# Side-chain substitutions in an antibody Fv against a Brachyspira HicB antitoxin

The surface covered by the binder comprised several strands, an acidic loop and one face of a helix on a type II toxin-antitoxin system HicB family antitoxin from Brachyspira. The VH domain lay over the strands and loop, while VL reached across to the helix.

Target sequence: MNKKFFAYIEYDKETDVYVGYIPSIAGAHTQADTLEELYIKLKEVLDLCLEEMDSDEINTIPEFVKIEEIELV

Starting design: VH: QVQLQQSGPGLVKPSQTLSLTCGISGDSISSSDYAWNWLRQSPSRGLEWLGRTLVGSGGYNDYAVSMKSRITINPDTSRNQFSLQLNSVTPEDTAVYYCARTRAFFGFFYSTFFSVWGRGTLVTVSS VL: QSVLTQPPSASGTPGQRVTISCSGSSSNIGVGSVNWYQQVPGKPPKLLIYYDNKRPSGVSDRFSGSKSGTSASLAISGLQSEDEADYYCEAKDIILGEQVFGGGTKLTVL

Numbering is sequential along each chain; binder residues carry VH or VL, and unprefixed residues belong to the target. All structures and changes in binding were computed, and none was checked by experiment.

## 1. VL S27L + VL S33R

VL Ser27 grazed Leu48, and VL Ser33 hydrogen-bonded to Gln31. The pair gave a worse predicted binder than the starting design. VL Leu27 made no steady contact, while VL Arg33 packed against Gln31 without the hydrogen bond and lay near Lys41, which probably repelled it.

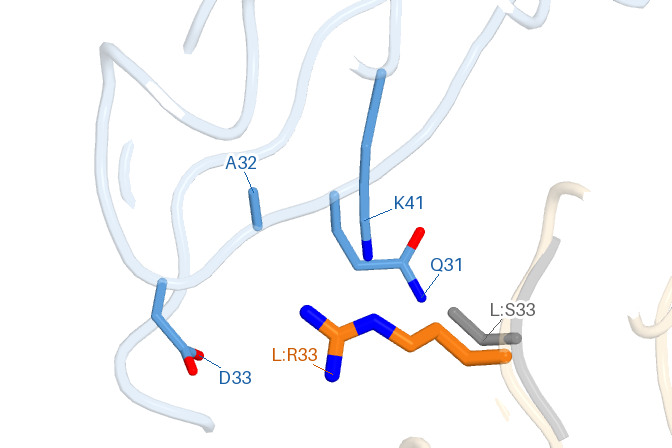
VL S33R near Gln31 and Lys41, with the old side chain gray, the new one orange and target residues blue. These views use one predicted model apiece and draw its polar contacts as dashes; only those that persist from model to model count as bonds in the text.

## 2. VL G30K + VL K92E

VL Gly30 had no stable contact, and VL Lys92 hydrogen-bonded to His29. Following these substitutions, the complex showed improved predicted binding, and both were carried forward. VL Glu92 kept the bond and added packing against His29, while VL Lys30 brushed Glu44. Either the closer fit or the complementary charge may have helped.

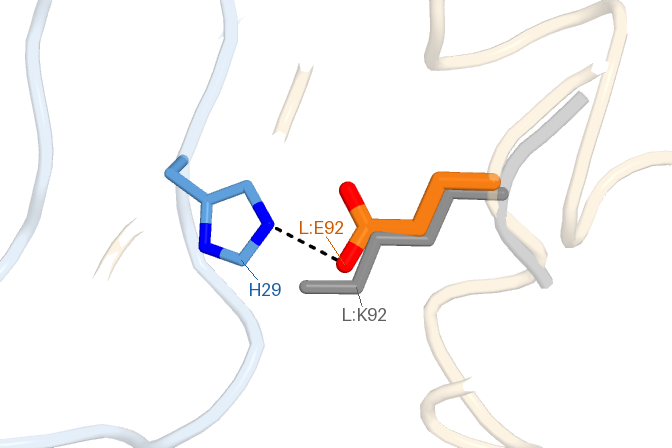
VL K92E beside His29.

## 3. VH F106Y + VL I94M

VH Phe106 rested on Tyr8, Glu10, Val19, Gly20 and Tyr21, and VL Ile94 on Val45 and Leu48. This mutant was expected to bind more weakly than the best design so far. VH Tyr106 exchanged some packing for hydrogen bonds to the Glu10 and Val19 backbone. VL Met94 only skimmed the target, so lost hydrophobic contact with the helix was a plausible cause.

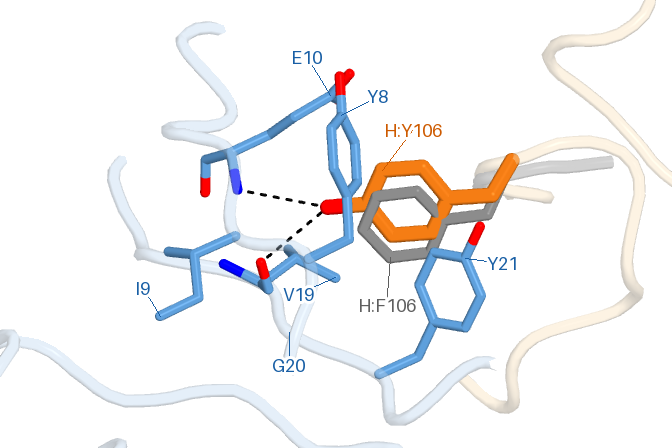
VH F106Y among Tyr8, Glu10, Val19 and Tyr21.

## 4. VH F106Y + VH F109L + VL E92Y

VH Phe106 covered the strands, VH Phe109 touched Val19, His29 and Thr30, and VL Glu92 hydrogen-bonded to His29. The predicted outcome for target engagement was essentially no change, and the mutant was not adopted. VH Tyr106 retained Tyr8 and Tyr21, VH Leu109 grazed His29, and VL Tyr92 packed against that histidine. New contact between VL Ser26 and Leu48 may have offset the losses.

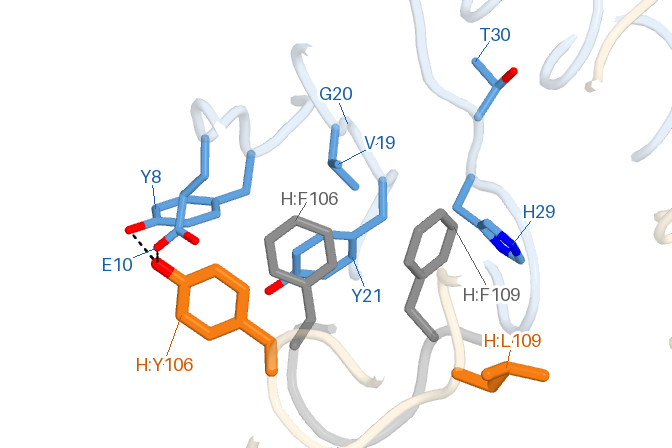
VH F106Y + VH F109L with Tyr8, Val19, Tyr21 and His29.

## 5. VH F105H + VH F106G + VL I94S

VH Phe105 lay against Asp12 and Val19, VH Phe106 across the strands, and VL Ile94 on the helix. The result was a poorer binder in the prediction. VH His105 added a hydrogen bond to Asp12, but VH Gly106 offered only a backbone bond to Glu10, and VL Ser94 made glancing contacts. The polar gains probably could not repay the removal of two large hydrophobic side chains.

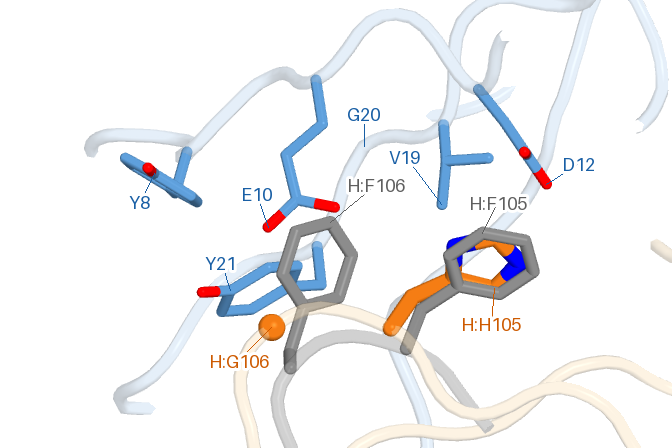
VH F105H + VH F106G with Tyr8, Glu10, Asp12 and Val19.

## 6. VH S31N + VH F105Q + VL I95L

VH Ser31 had no steady partner, VH Phe105 touched Asp12 and Val19, and VL Ile95 touched Leu48 and Glu52. After substitution, the modelled complex showed improved binding and became the best design so far. VH Asn31 remained unengaged, VH Gln105 kept only Val19, and VL Leu95 kept both helix partners. These contacts did not explain the gain.

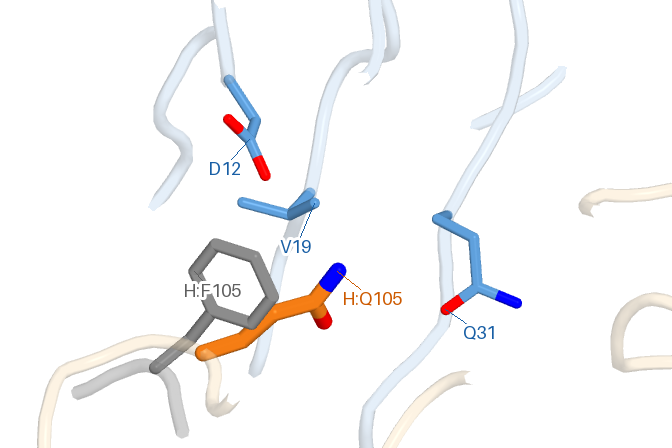
VH F105Q near Asp12, Val19 and Gln31.

## 7. VH Y110R + VL Y50E

VH Tyr110 packed against His29, and the framework residue VL Tyr50 against Thr15. Replacing them was expected to weaken binding greatly. VH Arg110 kept His29 and bonded to Gln31, but VL Glu50 scarcely reached Thr15. VH Tyr34 also lost its bond to Glu14, and VH Phe109 left Tyr21. Exchanging an aromatic ring for a carboxylate beside an acidic loop may have contributed.

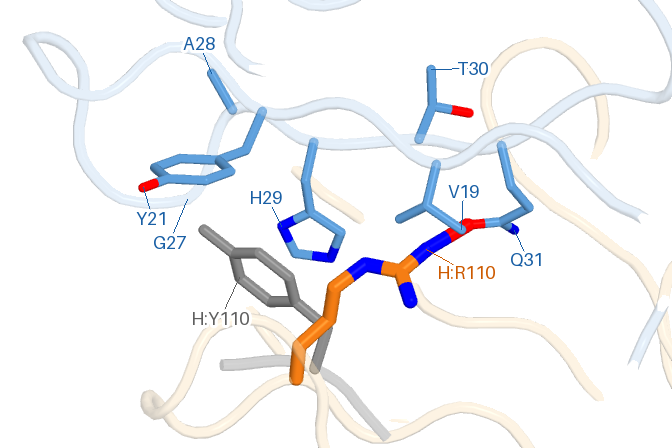
VH Y110R near Tyr21, His29 and Gln31.

## 8. VH F109W + VL V31Q

VH Phe109 leaned on Tyr21, while VL Val31 packed against Glu44, Val45 and Leu48 and made a backbone hydrogen bond to Thr30. The computed outcome for engagement was a loss. VH Trp109 shifted to Val19 and His29, and VL Gln31 kept the packing without the bond. The salt bridge from VL Lys30 to Glu44 and the backbone bond from VL Gly32 to Lys41 also disappeared, suggesting that CDR-L1 had been displaced.

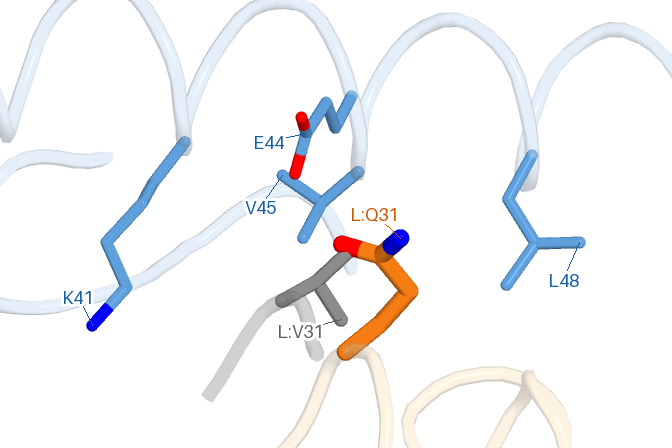
VL V31Q with Lys41, Glu44, Val45 and Leu48.

## 9. VH F109S + VH Y110F + VL V31A

VH Phe109 contacted Tyr21, VH Tyr110 contacted His29, and VL Val31 sat on the helix. Together the substitutions made a worse predicted binder. VH Ser109 disengaged, although VH Phe110 covered both Tyr21 and His29. VL Ala31 seemed too small to seat its loop, which again lost its links to Glu44 and Lys41.

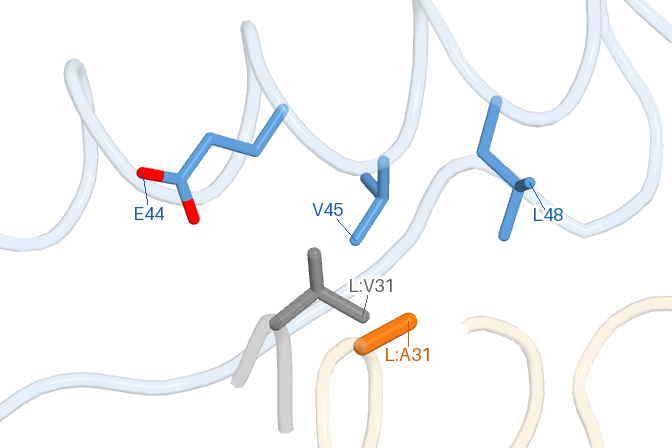
VL V31A with Glu44, Val45 and Leu48.

## 10. VL V31I + VL K54L + VL L95Y

VL Val31 joined Thr30 to the helix, VL Lys54 touched Val17 and formed a salt bridge with Asp33, and VL Leu95 met Leu48 and Glu52. Following substitution, the complex showed severely impaired predicted binding. VL Ile31 kept Val45 and Leu48, but the backbone bonds to Thr30 and Lys41 vanished. VL Leu54 could not pair with Asp33, and VL Tyr95 bonded to Glu52 but left Leu48. These losses probably compounded one another.

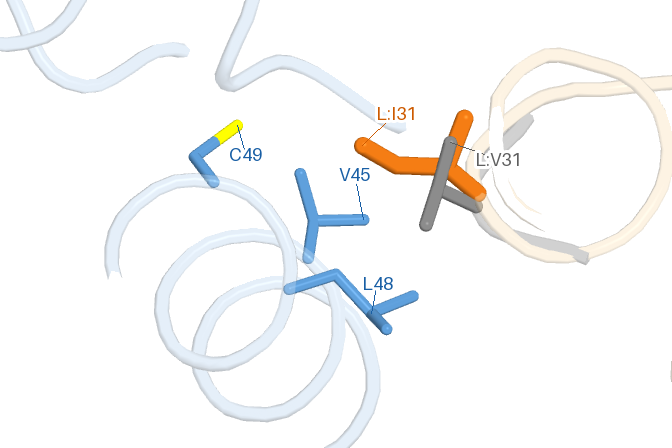
VL V31I near Val45, Leu48 and Cys49, with the old binder superimposed on the new pose.

## 11. VH Y110N + VL V31L

VH Tyr110 lay on His29, and VL Val31 on Glu44, Val45 and Leu48. The substitutions were expected to weaken binding. VH Asn110 only brushed His29. VL Leu31 preserved the valine's contacts, yet VL Gly32 lost its bond to Lys41, perhaps because the longer side chain nudged the backbone.

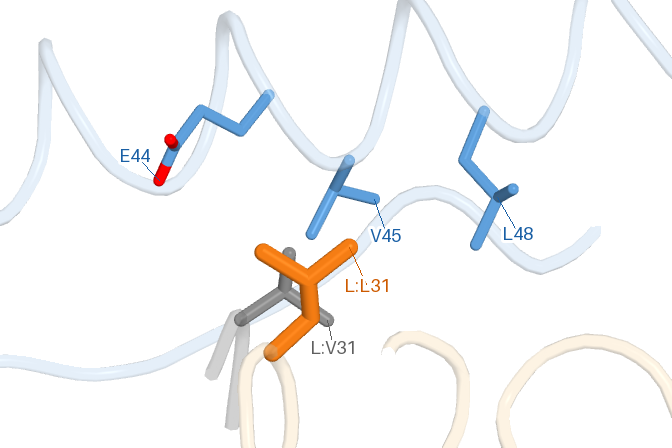
VL V31L against Glu44, Val45 and Leu48.

## 12. VH Y110I + VH F113Y

VH Tyr110 touched His29, and VH Phe113 touched Thr15. The predicted effect on engagement was negligible, so the best design so far stood. VH Tyr113 retained Thr15, whereas VH Ile110 hardly reached His29. Close packing at VH position 110 thus appeared dispensable, although renewed packing of VL Glu92 against His29 may have compensated.

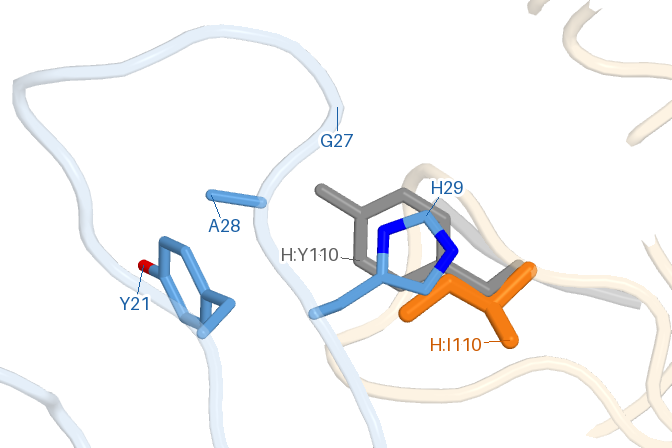
VH Y110I near Tyr21, Gly27 and His29.

## 13. VH Y110K + VL S27Y + VL S33T

VH Tyr110 rested on His29, VL Ser27 grazed Leu48, and VL Ser33 bonded to Gln31. This combination gave a far worse binder by prediction. VH Lys110 and VL Thr33 kept their partners, and VL Tyr27 bonded to Glu52. However, VH Phe109 left Tyr21, and CDR-L1 lost its backbone bonds to Thr30 and Lys41, possibly through crowding by the bulkier side chains.

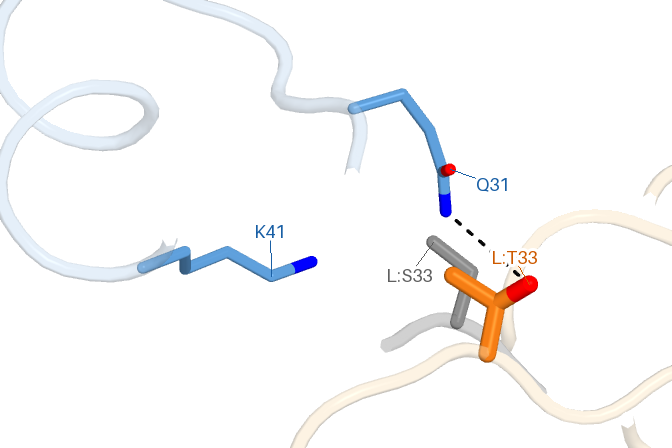
VL S33T beside Gln31 and Lys41.

## 14. VH F106V + VL Y51H

VH Phe106 covered the patch around Tyr8 and Tyr21, and VL Tyr51 touched Thr15, Val17 and Gln31. With both replaced, the modelled complex showed impaired binding. VH Val106 made no lasting contact, and VL His51 lost Thr15. Valine was probably too short to reach the strands.

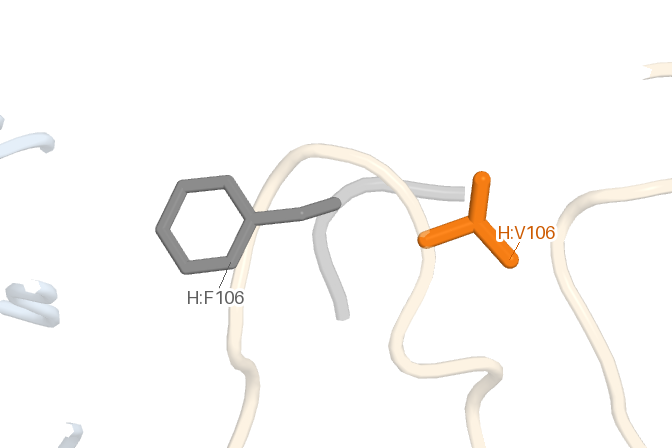
VH F106V, with the old binder superimposed on the new pose and no target residue near enough to draw.

## 15. VH Q105G + VL G32S

VH Gln105 packed against Val19, and VL Gly32 made its backbone bond to Lys41. The pair was expected to reduce binding. VH Gly105 lost contact, VH Phe109 left Tyr21, and VL Ser32 merely skimmed Thr30 and Lys41. Either a looser CDR-H3 or the missing bond could have been responsible.

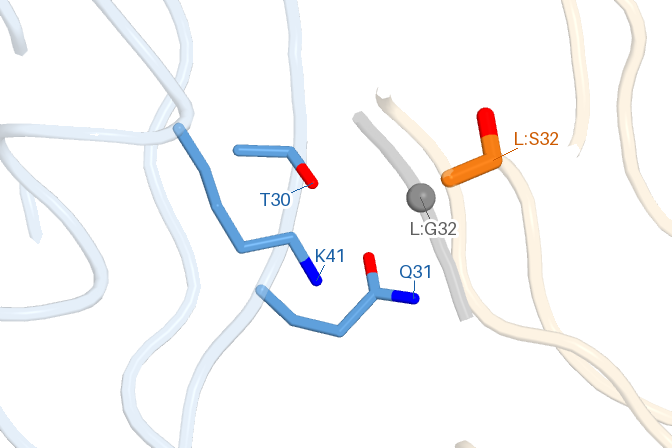
VL G32S near Thr30, Gln31 and Lys41.

## 16. VH Y110K + VL G32D

VH Tyr110 contacted His29, and VL Gly32 bonded to Lys41. The predicted outcome for target engagement was a loss. VL Asp32 retained the backbone bond, while VH Lys110 only grazed His29. Since a similar retreat was tolerated in mutant 12, the contacts left this result unexplained, although partly burying either new charge might have been costly.

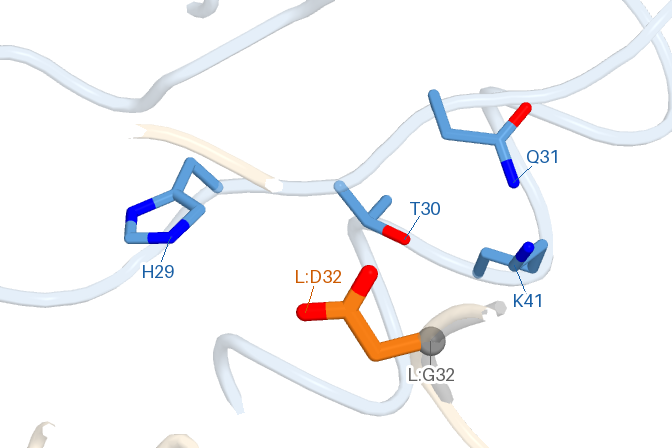
VL G32D near His29, Thr30, Gln31 and Lys41.

## 17. VH R103K + VL K30R

VH Arg103 formed salt bridges with Asp12 and Glu14, as VL Lys30 did with Glu44. The exchange produced a better predicted binder and was kept. All these bridges survived, and VH Lys103 added packing against Thr15. With charge conserved, a better geometric fit at either site was the likely reason.

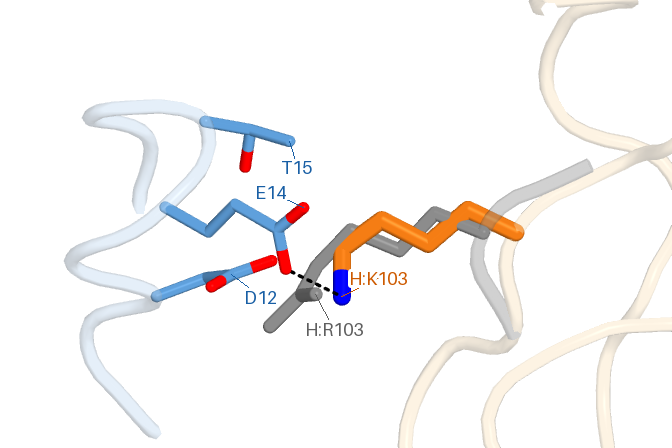
VH R103K with Asp12, Glu14 and Thr15.

## The final design and the preferences of the target

Mutant 17 was the best overall and was predicted to bind far better than the starting design. It carried VH S31N + R103K + F105Q and VL G30R + K92E + I95L.

Final design: VH: QVQLQQSGPGLVKPSQTLSLTCGISGDSISNSDYAWNWLRQSPSRGLEWLGRTLVGSGGYNDYAVSMKSRITINPDTSRNQFSLQLNSVTPEDTAVYYCARTKAQFGFFYSTFFSVWGRGTLVTVSS VL: QSVLTQPPSASGTPGQRVTISCSGSSSNIRVGSVNWYQQVPGKPPKLLIYYDNKRPSGVSDRFSGSKSGTSASLAISGLQSEDEADYYCEAEDILLGEQVFGGGTKLTVL

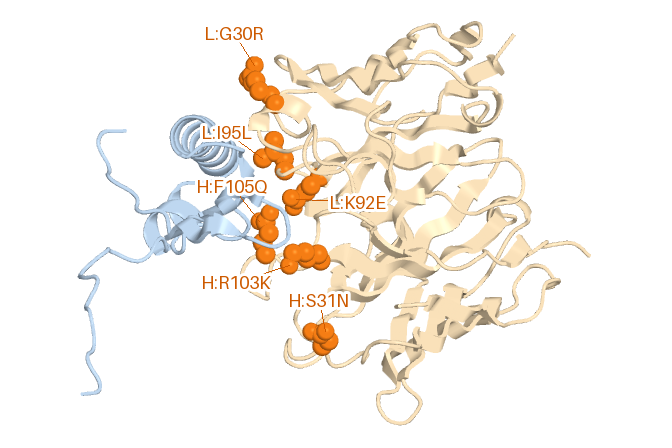
The final complex, with the target pale blue, the binder pale orange and side chains that differ from the start as orange spheres.

Because substitutions always came in groups, preferences at single positions remained inferences. On the strands, the predictions favored phenylalanine at VH 106 and 109, with hydrogen-bonding partners for His29 and Gln31 at VH Gln105, VL Glu92 and VL Ser33. They favored aromatic rings around Thr15, at VH 113 and VL 50 and 51, and positive charges facing acidic residues: VH Lys103 at Asp12 and Glu14, VL Arg30 at Glu44, and VL Lys54 at Asp16 and Asp33.

Along the helix, they favored aliphatic side chains at VL Val31 and VL Leu95, together with glycine at VL 32. Every mutant that replaced VL Val31 lost the backbone bond to Lys41 and was predicted to bind worse. The predictions also argued against shrinking VH Phe106, replacing VL Ile94 with methionine or serine, enlarging VL Ser33, placing a positive charge at VH 110, or setting a negative one beside the acidic loop.